# Refining a nanobody against a Microcystis protein

The target is a LynD/TruD winged helix-turn-helix-like domain-containing protein from Microcystis, possibly represented by just one domain.

Target sequence: MFNQLDWNPAYSIETLEPNTVFFLSERESICFQEPLYYRLVRLIDGQRNLDEIIDILQLEFLQNQEINPNNPNSFAVIINYSLAIQKAIFQLYKQGFLLEKKELLPSNLAILCHHLQVSQSQAFERLS

Starting nanobody (VHH): QVQLVESGGGLVQPGGSLRLSCAASGFKYRILSVGWYRQAPGKQRELVARFLGPNVKFYADSVKGRFTISGDNAKNTVYLQMNSLKPEDTAVYYCNALEGVDPSSDESYDYWGQGTQVTVSS

Backbone model:
């Protein structure tokens, strides 16, 4: 699955406490009130794969929760949280807010592609 | 297809040690967690240890301090190091893995090994 994830530079990302995320571009402005999206915009930095992202979020979840290994519900909650993380990342990728690092252009070119509705690879060819 | 292959069981004297291995193959998606369970005759299957990542491990109270679960990412293998074994540790030990779902589906997959016998007896 995803090897390295980073945000599409065509969007400026702004956050507002407690759980609000804005994706802002020349063509659209989109707002989410999603705890996972809020945390993911602060976590994903182009250096991590999906497994690393999940490990970090699981650890943070445990720091905010008391987990009893003798309680079977503790494992179900953590596992369901891991599934939720995977679904959130897939949706952000499907909507174009999140990309694999190999798909990225520099910000000014990505903004131009988004404005012109041209793929990043086509824009690269026109400029070279 | 996913296959879980346990190994390392056997007969050991009280106070002895064994190392169980669970080798996993055939994954389509990310494995979310791997656990070791045990079942003595006439008893319910119980959790021994569960590994979700290098920093997220769980143990039953009865084995804390004696058993250690660890993973070897290079070999897709999870280990259970069992030290200071007691007669009450005698059971069939099962490996369990939970595979993540295809993000376009709501299903997750739960896999079990065939089990390996551990007998602690003088």
């Amino acid at each position: 699955m995803f090897n390295q994830l980073d945000w599409n530079p065509a969007y400026s990302i702004e956050t507002l406490e407690p759980n609000t995320v804005f994706f802002l571009s020349e063509r659209e402005s989109i707002c989410f009130q999603e705890p996972l999206y809020y945390r993911l915009v602060r976590l994903i930095d182009g250096q991590r794969n999906l497994d690393e992202i999940i490990d970090i979020l699981q650890l943070e979840f445990l720091q905010n929760q008391e987990i009893n290994p003798n309680n079977p519900n503790s494992f179900a909650v953590i596992i369901n949280y891991s599934l939720a993380i995977q679904k959130a990342i897939f949706q952000l990728y499907k909507q174009g807010f999140l990309l694999e690092k190999k798909e990225l252009l520099p910000s000014n070119l990505a903004i131009l592609c988004h404005h012109l509705q041209v793929s990043q690879s086509q824009a690269f060819e026109r400029l070279s | 297809q996913v296959q879980l292959v346990e190994s390392g069981g056997g007969l050991v004297q009280p106070g002895g040690s064994l190392r169980l291995s669970c080798a996993a193959s055939g994954f389509k998606y990310r494995i979310l967690s791997v656990g070791w369970y045990r079942q003595a005759p006439g008893k319910q299957r119980e959790l021994v240890a569960r590994f979700l990542g290098p920093n997220v491990k769980f143990y039953a109270d009865s084995v804390k301090g004696r058993f250690t679960i660890s993973g070897d990412n290079a070999k897709n293998t999870v280990y259970l190091q069992m030290n200071s074994l007691k007669p009450e540790d005698t059971a069939v030990y099962y490996c369990n893995a939970l595979e993540g779902v295809d993000p376009s589906s709501d299903e997750s997959y739960d896999y079990w090994g065939q089990g390996t016998q551990v007998t602690v007896s003088s």

The target site is mostly helical. It combines hydrophobic residues (Ile54, Leu62, Phe75, Ile78, Ile79, Leu83) with polar and charged ones (Asp51, Asp55, Gln58, Gln86, Lys87) and a loop carrying Ile67, Pro69 and Asn70.

Nothing was measured: all structures and binding outcomes are computed. Numbering is sequential along each chain and follows no antibody scheme. Each variant mutates the incumbent, the best nanobody so far, and replaces it only by outperforming it.

## 1. R30Y

The binder's Arg30, in CDR1, becomes tyrosine. Its contacts are unknown because the starting design cannot be placed reliably. Predicted binding with R30Y improves, making this the incumbent. Tyr30 rests against target Leu50, Asp51 and Ile54, a partly hydrophobic patch that probably suits a ring better than a flexible, charged chain.

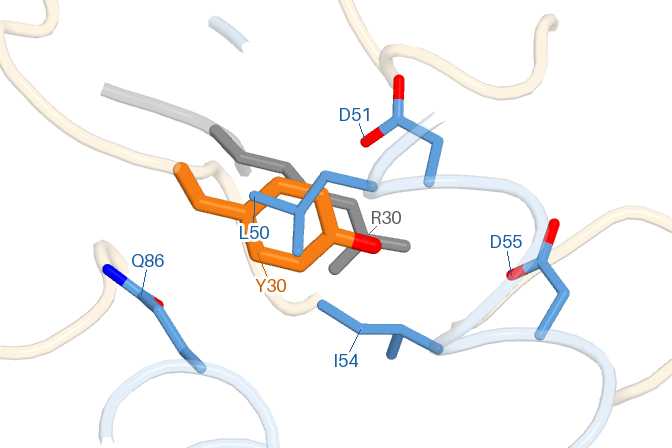
R30Y near target Leu50, Asp51 and Ile54, with the old side chain gray, the new one orange and target residues blue. In every panel, a dashed line is a polar contact in that particular model; the text counts only contacts that most of the models share.

## 2. G53L

Leucine replaces CDR2's Gly53, which grazes target Asp55. Here is the call for G53L: predicted binding is down, so glycine stays. No dependable pose emerges, perhaps because there is little room here for a branched hydrophobic group.

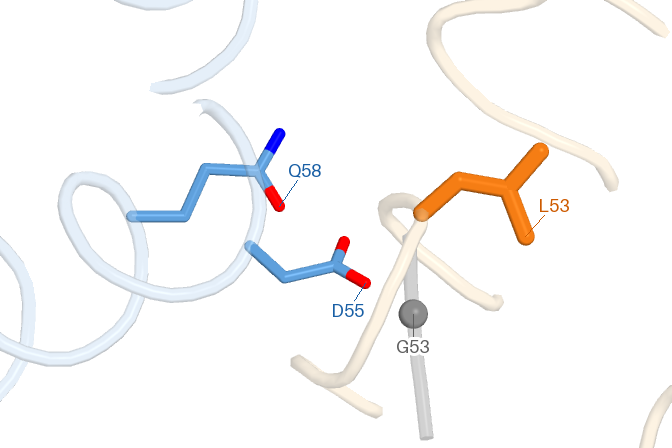
G53L overlaid on the earlier pose, near target Asp55 and Gln58.

## 3. L32I, S33D, F58R

In CDR1, Leu32 contacts target Ser82 and Leu83, and Ser33 brushes Ile79. CDR2's Phe58 lies against target Pro69 and Phe75. Once L32I, S33D and F58R are in the sequence, affinity is expected to be far lower. The pose becomes uncertain. Placing charges against hydrophobic surface may be costly, though no single mutation can be blamed.

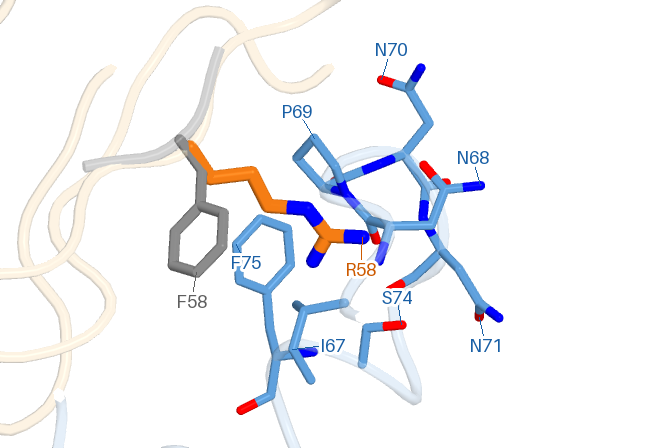
F58R overlaid on the earlier pose, near target Ile67, Pro69 and Phe75.

## 4. L32Y, V56W, G100S

This variant enlarges the binder's Leu32 (on target Ser82 and Leu83), Val56 (CDR2, on Gln58 and Leu62) and Gly100 (CDR3, skimming Leu83 and Gln86). Modelled binding with these mutations worsens sharply, leaving no reliable placement. The new rings may crowd the interface, but their effects cannot be separated.

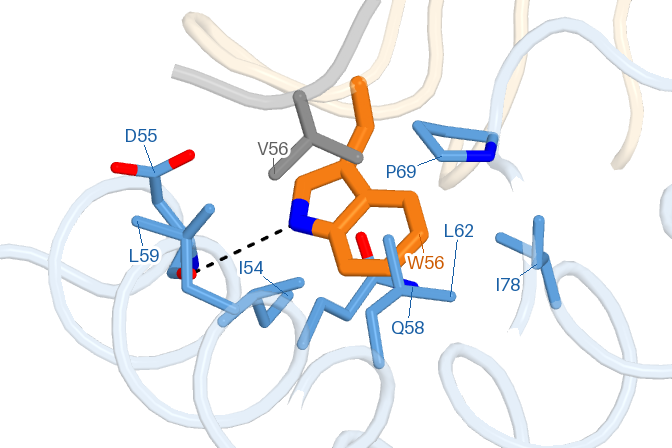
V56W near target Gln58, Leu59 and Leu62.

## 5. Y30H

Histidine replaces the binder's Tyr30, which touches target Leu50, Asp51 and Ile54. The call for Y30H is that predicted binding is about flat, so tyrosine stays. His30 keeps those partners, reaches target Gln86 and hydrogen-bonds to Asp51, while binder Lys64 hydrogen-bonds to target Asn70. The extra contacts bring no clear benefit; either ring seems to serve.

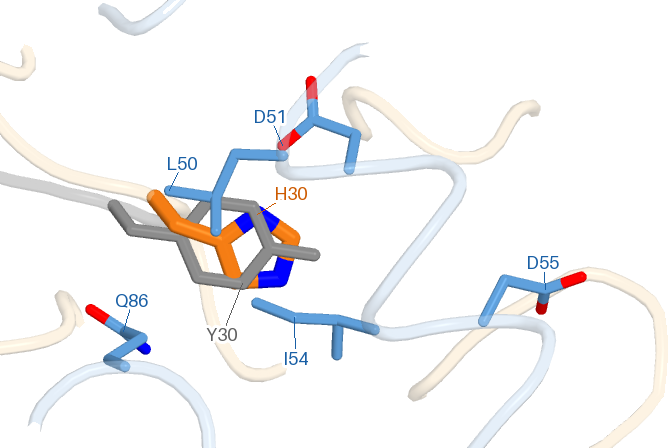
Y30H near target Asp51, Ile54 and Gln86.

## 6. L52K, G53E, V101F

In CDR2, Leu52 meets target Gln58, Ile78 and Ile79, and Gly53 grazes Asp55. CDR3's Val101 touches target Lys87 and makes a backbone hydrogen bond to Gln86. With L52K, G53E and V101F in place, computed affinity is far lower, and the pose is unresolved. Lysine among isoleucines and glutamate beside aspartate are plausible liabilities, neither tested alone.

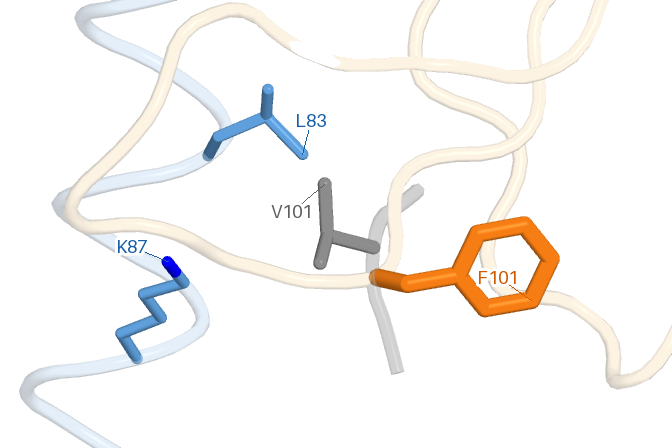
V101F overlaid on the earlier pose, near target Leu83 and Lys87.

## 7. F58L, L98S, D106Q

The binder's Phe58 contacts target Pro69 and Phe75. In CDR3, Leu98 touches target Ile79, and Asp106 forms a salt bridge with Lys87. Predicted binding with F58L, L98S and D106Q worsens greatly. No trustworthy pose remains, possibly because the variant sheds hydrophobic surface and a charge pair together.

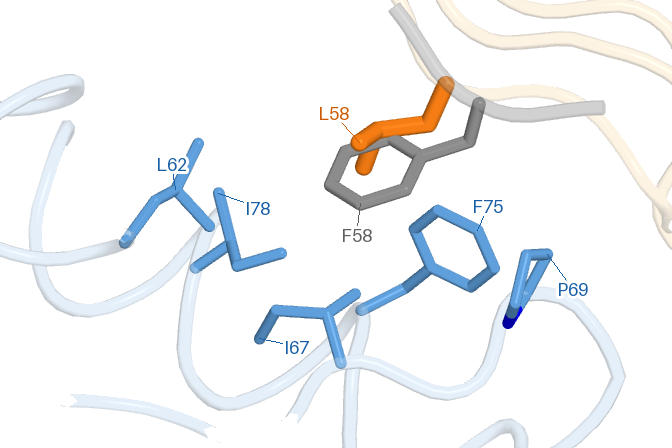
F58L near target Leu62, Pro69 and Phe75.

## 8. P54F

Phenylalanine replaces CDR2's Pro54, which only brushes target Asp55. The prediction for P54F: binding is down. The complex cannot be modelled with confidence. Proline may help shape the loop, or the larger ring may not fit.

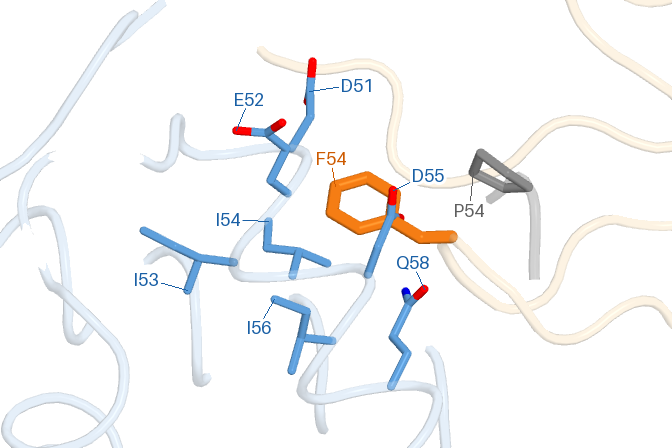
P54F overlaid on the earlier pose, near target Asp51, Ile54 and Asp55.

## 9. S108Y

CDR3's Ser108, which has no consistent target contact, becomes tyrosine. Once S108Y is in the sequence, predicted affinity is higher, and the mutation is kept. Tyr108 reaches target Ile79 and Leu83, probably covering exposed hydrophobic surface. The pose also shifts: binder Asn55 and Asn73 gain hydrogen bonds to target Asp55 and Asp51, respectively, while binder Val101 releases Gln86 and Lys87.

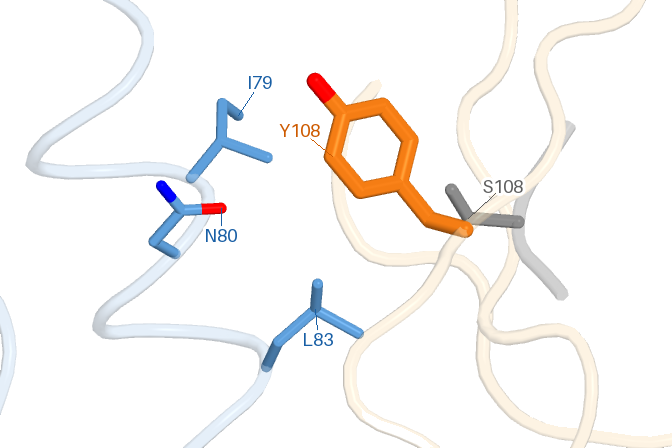
S108Y near target Ile79, Asn80 and Leu83.

## 10. N55D

Aspartate replaces CDR2's Asn55, which hydrogen-bonds to target Asp55 and touches Leu59. Modelled binding with N55D roughly holds, and the incumbent stands. Two negative charges now sit close together, but the pose adjusts. New hydrogen bonds, from binder Tyr30 to target Asp51 and from the binder's Leu52 backbone to target Gln58, may offset the repulsion.

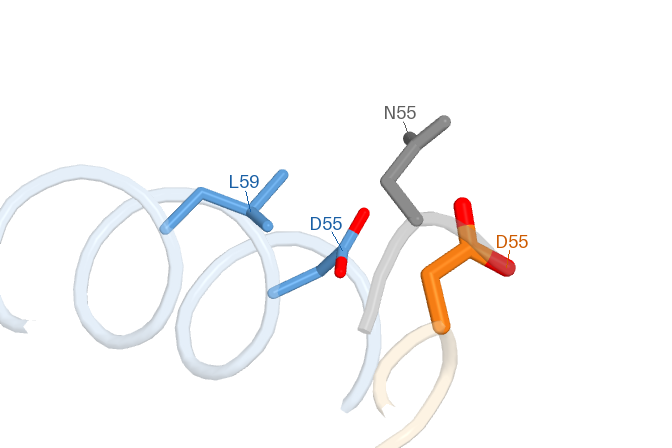
N55D near target Asp55 and Leu59.

## 11. L98Y

The binder's Leu98, resting on target Ile79, becomes tyrosine. Here is the call for L98Y: computed binding is essentially flat, so leucine remains. Tyr98 scarcely meets Ile79 and binder Leu52 loses it, while binder Tyr30 gains target Leu50. These changes may balance out.

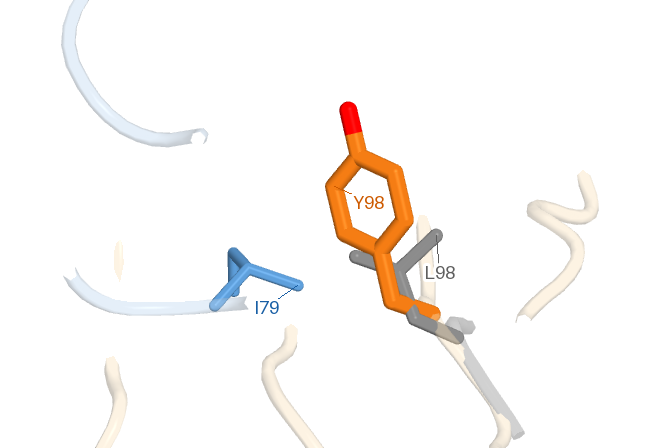
L98Y near target Ile79.

## 12. L32P, N55R

The binder's Leu32 contacts target Ser82 and Leu83; its Asn55 hydrogen-bonds to target Asp55 and touches Leu59. Once L32P and N55R are in, expected affinity is higher, and both carry forward. Pro32 sits against target Ile79 and Leu83. Arg55 retains Leu59 and forms a salt bridge and a backbone hydrogen bond with target Asp55. Charge pairing is a plausible explanation, but proline may also help by stiffening CDR1.

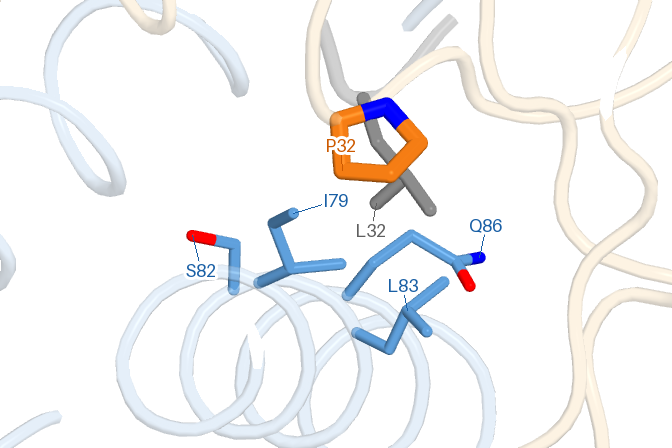
L32P near target Ile79, Ser82 and Leu83.

## 13. L52F, G53S, G100S

The binder's Leu52 contacts target Gln58 and Ile78, its Gly53 skims Asp55 and Gln58, and its Gly100 grazes Leu83. Predicted binding with L52F, G53S and G100S improves, giving a new incumbent. Phe52 nestles against target Phe75, Ile78 and Ile79, while binder Pro32 and Ser33 leave Ile79. Ser53 hydrogen-bonds to target Asp55 and Gln58, and Ser100 remains marginal. The contacts point to the CDR2 pair, a ring for hydrophobic surface and a small hydroxyl for polar partners, although neither is isolated.

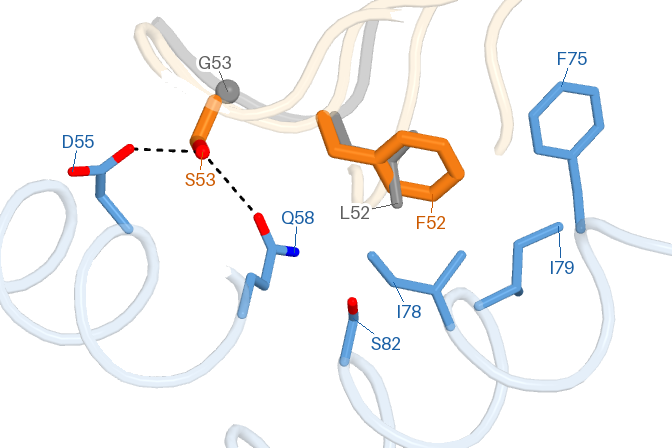
L52F and G53S near target Asp55, Gln58, Phe75, Ile78 and Ile79.

## 14. F58I

Isoleucine replaces the binder's Phe58, which now spans target Leu62, Ile67, Pro69 and Phe75. The call for F58I: modelled binding is down. Of these partners Ile58 keeps only Pro69, suggesting that the ring's reach matters. Hydrogen bonds from binder Ser53 to target Gln58 and binder Asp61 to target Asn70 also disappear.

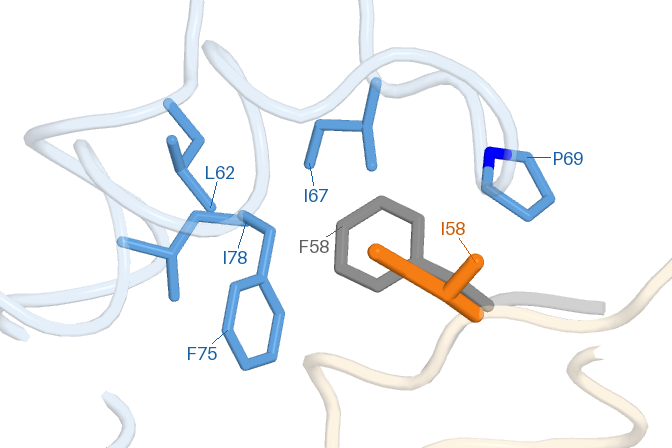
F58I near target Leu62, Ile67, Pro69 and Phe75.

## 15. Y30N

The binder's Tyr30, now against target Ile54, Ser82 and Gln86, becomes asparagine. With Y30N in the sequence, predicted affinity is far lower. Asn30 hydrogen-bonds to Gln86 but loses the other two partners. Since histidine was tolerated earlier, a ring's broad surface probably matters more than this bond.

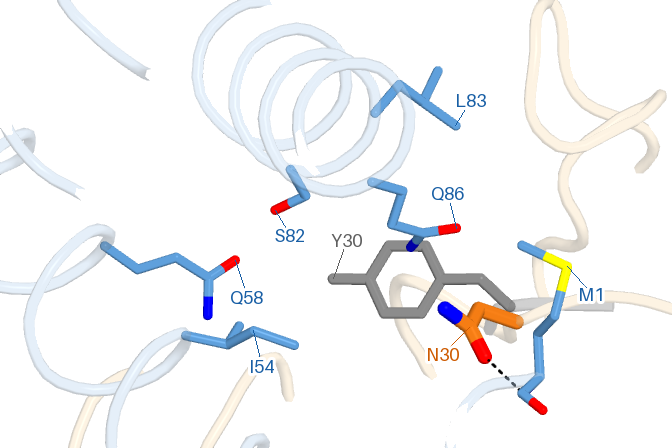
Y30N near target Ile54, Ser82 and Gln86.

## 16. Y108D

Aspartate replaces the binder's Tyr108, which covers target Ile79 and Leu83. Computed binding with Y108D worsens. The pose moves, Asp108 merely brushes Leu83, and binder Ser53 loses its hydrogen bond to target Gln58. A short, charged side chain seems poorly matched to this hydrophobic patch.

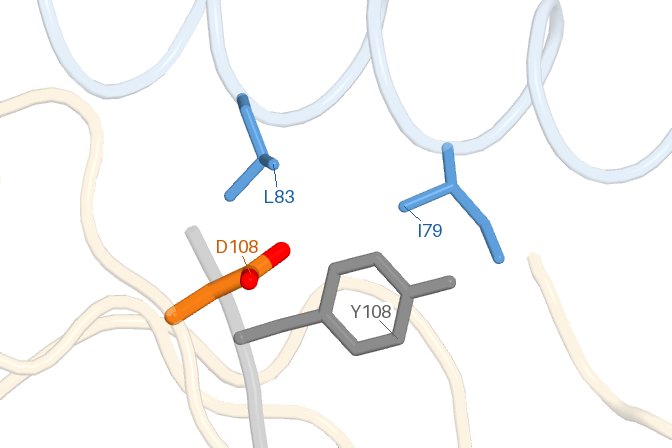
Y108D near target Ile79 and Leu83.

## What this target wants

Variant 13 is the best overall, carrying R30Y, L32P, L52F, G53S, N55R, G100S and S108Y. Its interface is confidently modelled, and its predicted binding is far better than the starting design's.

Final sequence: QVQLVESGGGLVQPGGSLRLSCAASGFKYYIPSVGWYRQAPGKQRELVARFFSPRVKFYADSVKGRFTISGDNAKNTVYLQMNSLKPEDTAVYYCNALESVDPSSDEYYDYWGQGTQVTVSS

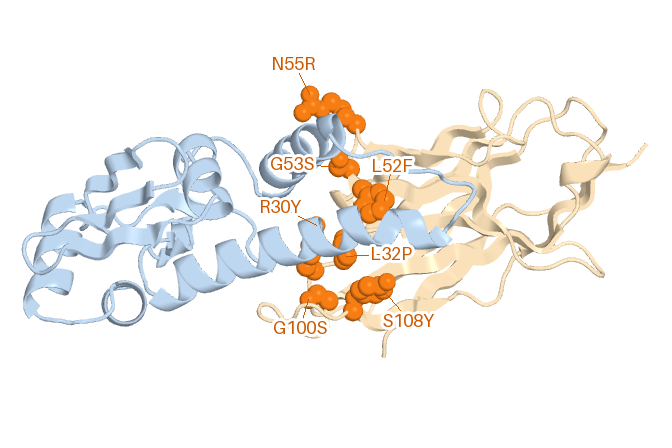
The final complex, with the target pale blue, the binder pale orange and side chains changed from the start as orange spheres.

The predictions favor rings on the target's hydrophobic surfaces. Single mutations support this at binder positions 30 (against target Ile54), 58 (across Leu62, Ile67, Pro69 and Phe75) and 108 (on Ile79 and Leu83). Binder Phe52 and Pro32 also meet hydrophobic surface, though each arrived with other mutations.

Around target Asp55, the favored binder offers a small polar Ser53 and a positive Arg55, whose individual contributions are unresolved. It also retains Val56 against target Leu59 and Leu62, and Asp106 paired with target Lys87.

The predictions disfavor removing the rings at binder positions 30, 58 and 108, or adding hydrophobic bulk at 53 and 54. They also caution against introducing charges onto hydrophobic patches, though most of that evidence comes from combined mutations.